User: The target is a Bacillales HAD hydrolase of family IA, variant 1: MYKAFIFDIDGTMLDNEGAVLHSLQALLAEKGIEVEQDDLRFALGIPGDKALAKFPIEDRERALDEWIEKELAFMEEITVFPMIEETLRELPLCGVVSSKNQFEMEHGFYPFGLAKYFDGIVCASDTELHKPNPDPLLKCMELLQVSPEETVYIGDSIYDMQCAHAAGADFALASWGARDHTPFKEAEIILKKPTDLLEYR

The starting design is a 78-residue minibinder: MKTKEQIQEQAVDTFIYFIVNGFLEGSSKLADPIFELLKEEGELMASEFPEGSEEYDVFMETFLARYEEEKEKYEASQ

The predicted pose of the binder on its target:
Amino acid sequence: MYKAFIFDIDGTMLDNEGAVLHSLQALLAEKGIEVEQDDLRFALGIPGDKALAKFPIEDRERALDEWIEKELAFMEEITVFPMIEETLRELPLCGVVSSKNQFEMEHGFYPFGLAKYFDGIVCASDTELHKPNPDPLLKCMELLQVSPEETVYIGDSIYDMQCAHAAGADFALASWGARDHTPFKEAEIILKKPTDLLEYR
Amino acid sequence: MKTKEQIQEQAVDTFIYFIVNGFLEGSSKLADPIFELLKEEGELMASEFPEGSEEYDVFMETFLARYEEEKEKYEASQ
Repeated sequence: MYKAFIFDIDGTMLDNEGAVLHSLQALLAEKGIEVEQDDLRFALGIPGDKALAKFPIEDRERALDEWIEKELAFMEEITVFPMIEETLRELPLCGVVSSKNQFEMEHGFYPFGLAKYFDGIVCASDTELHKPNPDPLLKCMELLQVSPEETVYIGDSIYDMQCAHAAGADFALASWGARDHTPFKEAEIILKKPTDLLEYR
Repeated sequence: MKTKEQIQEQAVDTFIYFIVNGFLEGSSKLADPIFELLKEEGELMASEFPEGSEEYDVFMETFLARYEEEKEKYEASQ
């Protein structure tokens, strides 16, 4: 089966959609921009600076930092998906690959107490090229001392799947975090719940 | 090696993925910036195929056909 199980964070381990949308709406409201949360859903799947570029904001770098800080105010809306921690306890070798930058990791991941389960953690600050490029996953496999053939990447986005396949690894869809499974026909595994991974150890 | 039909299906599925994940939901006030972003993300996903390859062109042609269809509908509703 697989030696290494590498996870995305948002939409895979953390249910954070509500907090992301609330915090963005609150940020924009402070800047005089009134937008409904449904109009902001495009931001869930792209880098935060790219999402902010679509609004008339003078200092987007500062606004991005402010947005991340506002997510902390909605942190109680963020939960770990059911069965994630239970699954991590039973897997042999785990890693993380995320599009979060170092600041987002410190404020939006480490406080949830899951880092102890991982032997390799790669965030966007650790590589020059980011998902869907294979670079962050290859770096994580290097940290874990595993080959692509021994590795499954667990994620909820088409960027995750393309990253895995470009790295030569298998992709497992975290279907609990995905709205539509249709684009994932090339996924090697479709997971209905996190404990399904225990069949592949 | 993907067939032309597989690449066309992938392009449609990618477009649908973006729609389902909130691109083009909501207010018309964001339509133009969101359409620009949608095109950019489609190009990023097409990078699986070498730029200038037939596979890249099949993907982009198929994706952009759905993009233009949706853009025309949206503009007609203004």

How does it sit?

Model: Every structure and outcome here is a computed prediction, not an assay result. The binder uses two helices and their connecting loop. Its first helix sets Y17 and F18 against the target's I158 and runs alongside the target's D180–K185 loop. The connecting loop meets the target's D39, F42 and F55, while the second helix stretches from the target's K54 past K50 to Y159 and Q162.

User: Would the Y17→L/L30→E variant outcompete this baseline for the target?

Model: No, it is predicted to lose badly, with no reliable binding arrangement. Binder Y17 rests on the target's S157, I158, P183 and F184, and binder L30 on its F55. Losing a broad ring or putting charge beside a hydrophobic residue could each be costly.

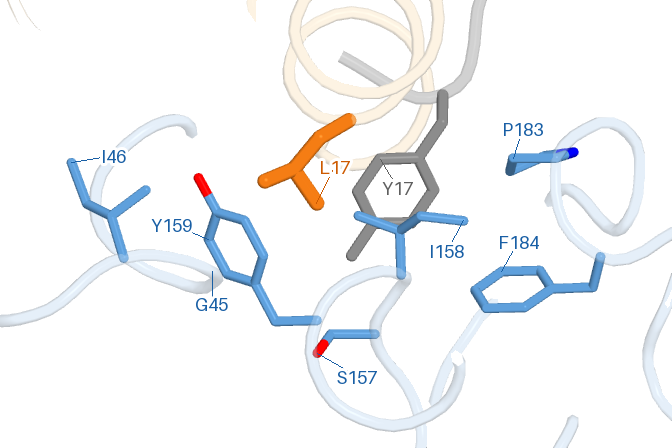
Y17→L near the target's I158, P183 and F184, with the old side chain gray, the new one orange and target residues blue. The close-ups each come from a single predicted structure, whose polar contacts are dashed; the discussion ignores those that don't recur across predictions.

User: Does K2→I/L30→Y leave the target bound more firmly than the baseline does?

Model: No, far less firmly in the prediction, which finds no dependable fit. Isoleucine cannot keep binder K2's salt bridge to the target's E186, and tyrosine may be too bulky beside the target's F55.

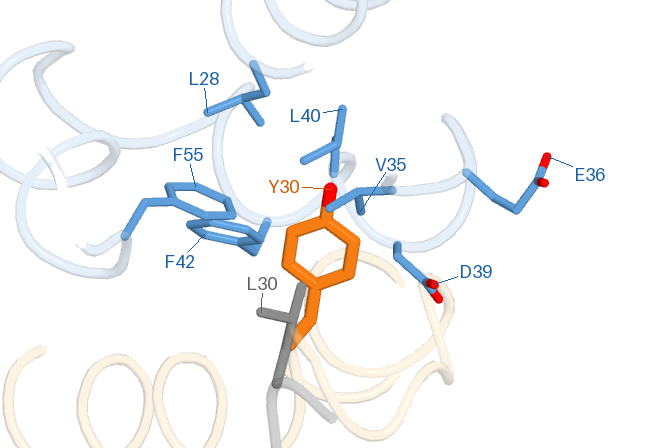
L30→Y near the target's D39, F42 and F55.

User: Which direction does binding move with Y17→F/L30→A?

Model: Sharply downward, as modelled, with no convincing placement. Binder position 17 keeps its ring but loses its hydroxyl, and alanine may not reach the target's F55. Every losing variant so far replaces L30, but never alone, so its role remains unproven.

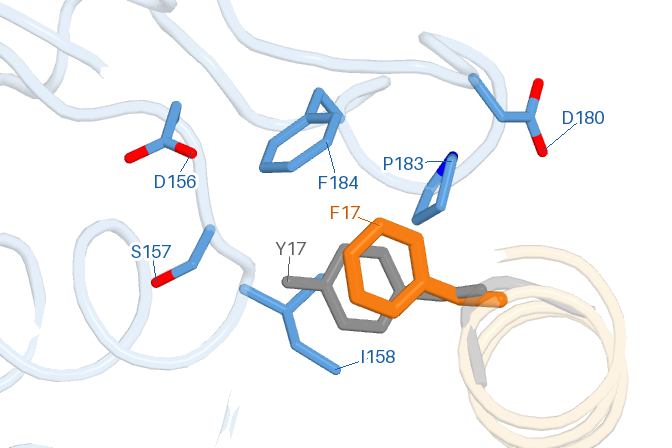
Y17→F near the target's S157, I158, P183 and F184.

User: Is binding enhanced by T14→L/V20→I?

Model: No, predicted binding is greatly diminished and the placement uncertain. Binder T14 only grazes the target's I158, and binder V20 lies against its D180. Both substitutions add hydrophobic bulk, perhaps more than these spots accommodate.

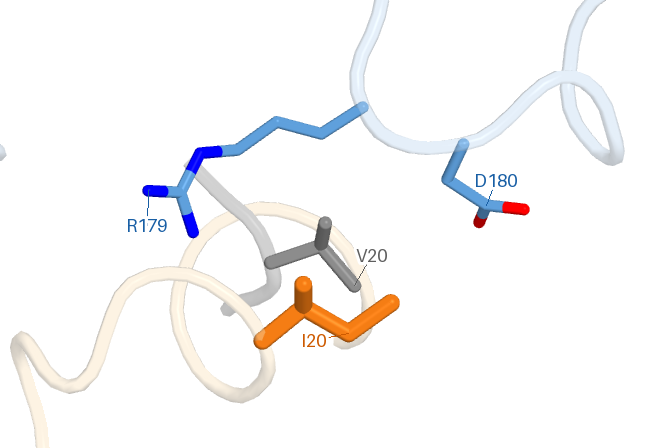
V20→I near the target's R179 and D180.

User: Would D13→L/S27→H tighten or loosen the grip?

Model: The prediction is a much looser grip, without a settled position. Binder D13 touches the target's P183 and pairs with its K185, a salt bridge leucine cannot make. Binder S27 meets the target's D39 through a backbone hydrogen bond, which a bulkier histidine might disturb.

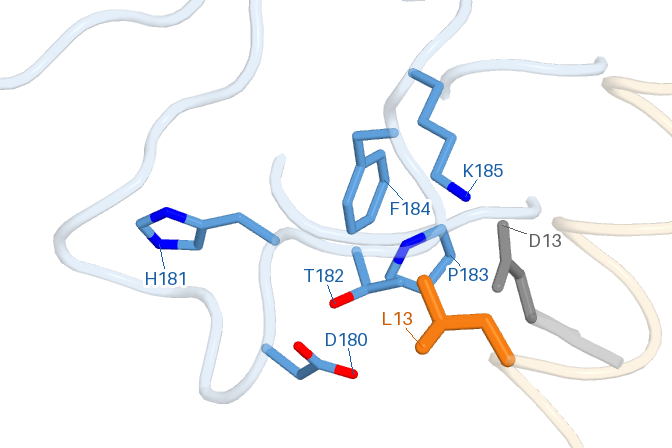
D13→L near the target's P183 and K185.

User: What is the impact of E9→W on binding strength?

Model: Computed strength decreases steeply, and no trustworthy complex emerges. Binder E9 also forms a salt bridge with the target's K185. This substitution comes alone, suggesting that an acid suits the position far better than a large neutral ring.

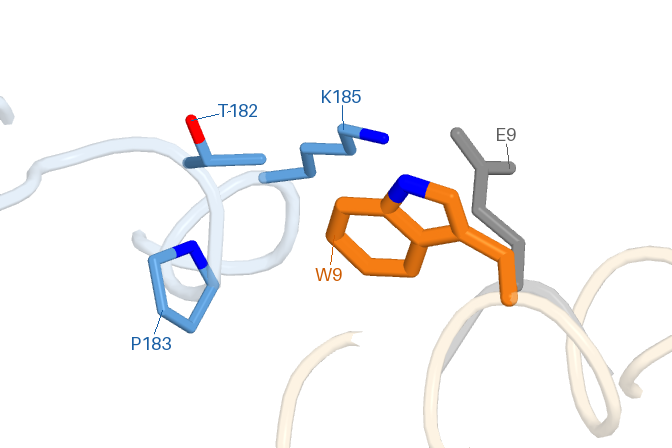
E9→W near the target's P183 and K185.

User: Would D13→G/E41→N outcompete the baseline?

Model: No, it is expected to lose heavily, with no clear way to dock. Binder D13 can no longer pair with the target's K185, and glycine may weaken the helix. Binder E41, which contacts the target's I46, K50 and Y159, loses the charge that attracts K50. Either could account for the drop.

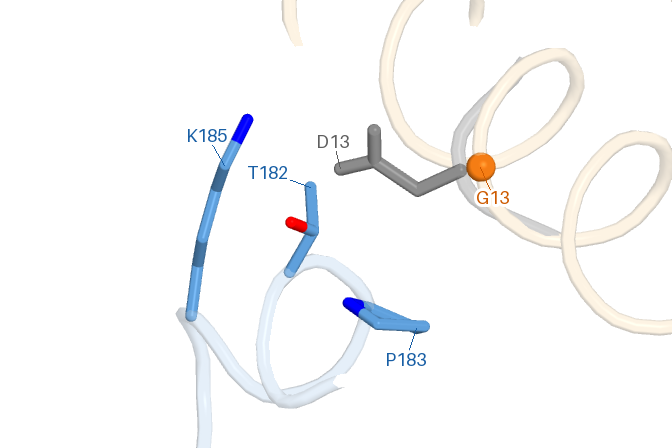
D13→G near the target's P183 and K185.

User: Is the target held more firmly with F18→Y/G26→Y?

Model: No, the modelled hold is much weaker and its geometry doubtful. Binder F18 leans on the target's I158 and Y159, where a hydroxyl may fit poorly. Binder G26 makes a backbone hydrogen bond to the target's D39, possibly using a loop shape that tyrosine resists.

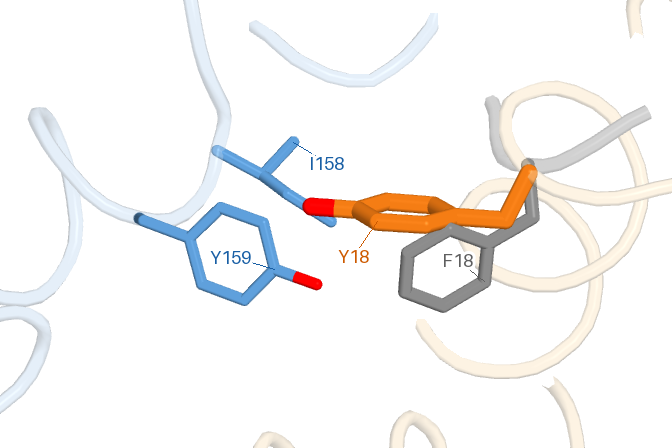
F18→Y near the target's I158 and Y159.

User: Which way does binding move with I16→R?

Model: Upward, in the prediction. Binder I16 hardly reaches the target's D180, whereas arginine forms a salt bridge with it and lies against the target's T182. A long, positive side chain apparently suits this acidic spot. R16 joins the baseline.

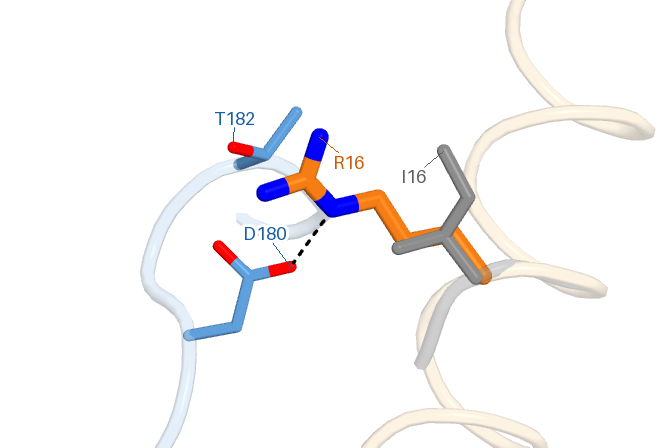
I16→R near the target's D180 and T182.

User: Does T14→I enhance binding?

Model: No, computed binding is severely diminished, with no credible fit. Binder T14's slight contact with the target's I158 does not explain so large a loss. Since the earlier leucine variant also loses, the position may need a small or polar residue.

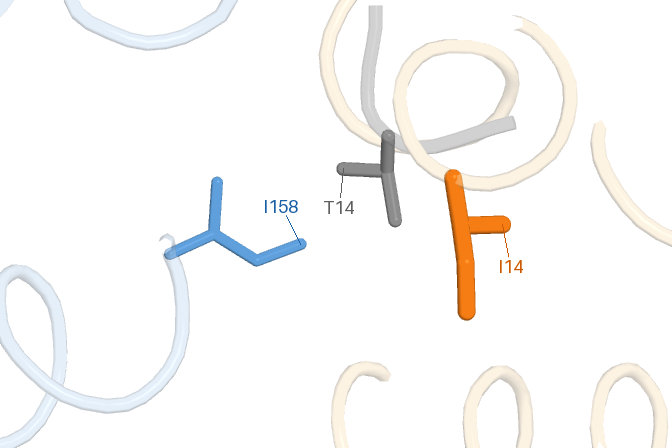
T14→I near the target's I158.

User: Would E9→D/E48→R tighten or loosen the hold?

Model: Loosen it greatly, the prediction says, leaving the placement unresolved. At binder position 9, aspartate keeps the charge but may fall short of the target's K185. Binder E48, which only brushes the target's Q162, has its charge reversed. Their effects cannot be separated.

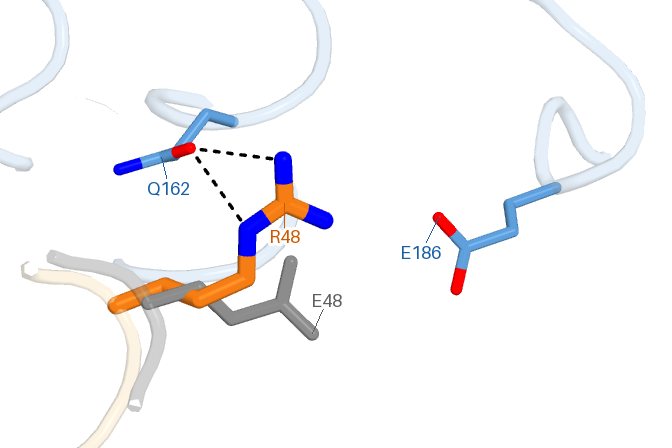
E48→R near the target's Q162 and E186.

User: How does V20→S/M45→L affect binding strength?

Model: Predicted strength increases. Binder V20 lies against the target's R179 and D180; serine gives up the R179 contact but hydrogen-bonds to D180, a natural match for a hydroxyl. Binder L45 keeps methionine's packing on the target's P132, I158 and Y159, and now meets Q162 through a backbone hydrogen bond. Binder T14 also settles against the target's I158. Both substitutions enter the baseline, though neither earns sole credit.

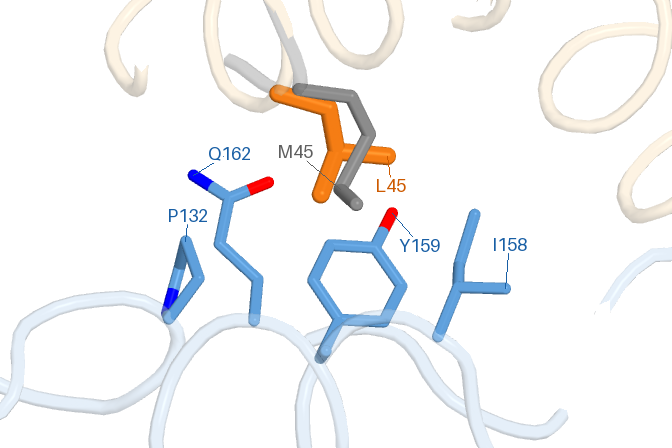
M45→L near the target's P132, I158, Y159 and Q162.

User: Would S20→A/L45→R beat the baseline?

Model: No, it is predicted to fall far behind, with no reliable docking. Alanine removes the hydroxyl that binder S20 offers the target's D180, while arginine brings charge to the target's largely hydrophobic P132, I158 and Y159. Either change could be responsible.

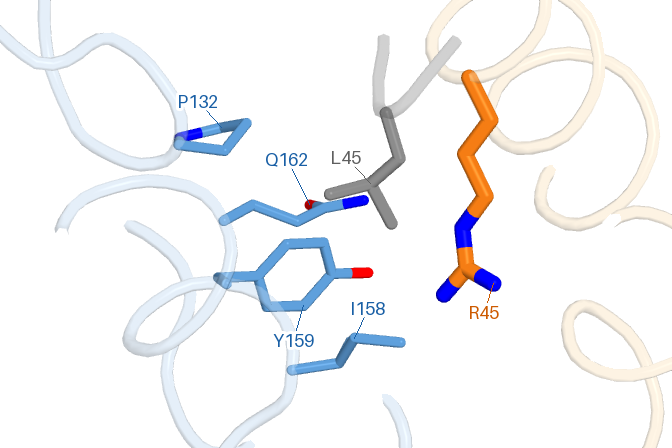
L45→R near the target's P132, I158, Y159 and Q162.

User: Does F23→Y/S47→T leave the target more firmly bound?

Model: Yes, more firmly, as computed. Binder residue 23 still rests on the target's F42, and residue 47 still just skims its Q162, so the direct contacts explain little. Elsewhere, binder N21 gains backbone hydrogen bonds with the target's R41 and R179, although binder E25 nears the like-charged target D38. A subtle repositioning may be the cause. Both substitutions carry forward.

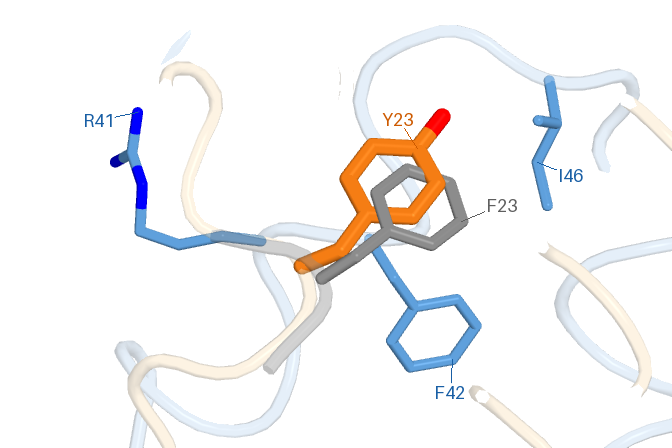
F23→Y near the target's R41, F42 and I46.

User: Which direction does binding take with E41→D?

Model: Steeply downward, in the model. Binder D41 keeps the salt bridge to the target's K50 and the hydrogen bond to its Y159. It adds packing on Y159, as binder L45 does on the target's Q162, but binder N21 loses its bond to the target's R179. The shorter acid may pull the binder out of position, though these contacts hardly explain the size of the loss.

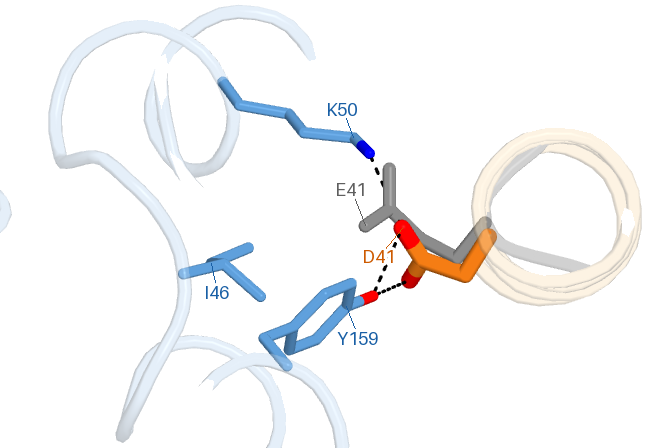
E41→D near the target's I46, K50 and Y159.

User: Which design is best across the rounds?

Model: The one carrying I16→R/V20→S/F23→Y/M45→L/S47→T, predicted to bind far better than the start, with a confidently modelled interface: MKTKEQIQEQAVDTFRYFISNGYLEGSSKLADPIFELLKEEGELLATEFPEGSEEYDVFMETFLARYEEEKEKYEASQ

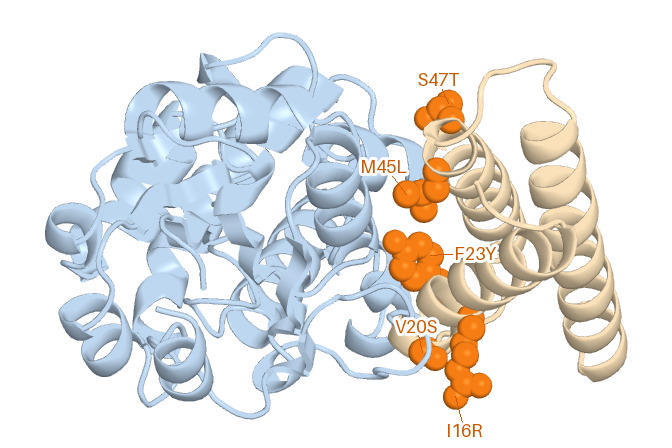
The final complex, with the target pale blue, the binder pale orange and side chains that differ from the start as orange spheres.

User: What does this target want from a binder?

Model: The predictions favor hydrophobic packing flanked by well-matched charges. Binder Y17, F18 and L45 cover the target's patch around I158 and Y159, while Y23, L30, I34 and L37 cover the region around its F42 and F55. Acids at binder positions 9 and 13 pair with the target's K185, and E41 with its K50. The target's D180 is served by arginine at 16 and a small hydrogen-bond donor at 20.

Single substitutions give the clearest guidance: favor R16, and avoid tryptophan at 9, isoleucine at 14 and a shortened acid at 41. Paired substitutions argue more tentatively for keeping Y17, L30 and the small loop residues G26 and S27, and for avoiding charge at 45.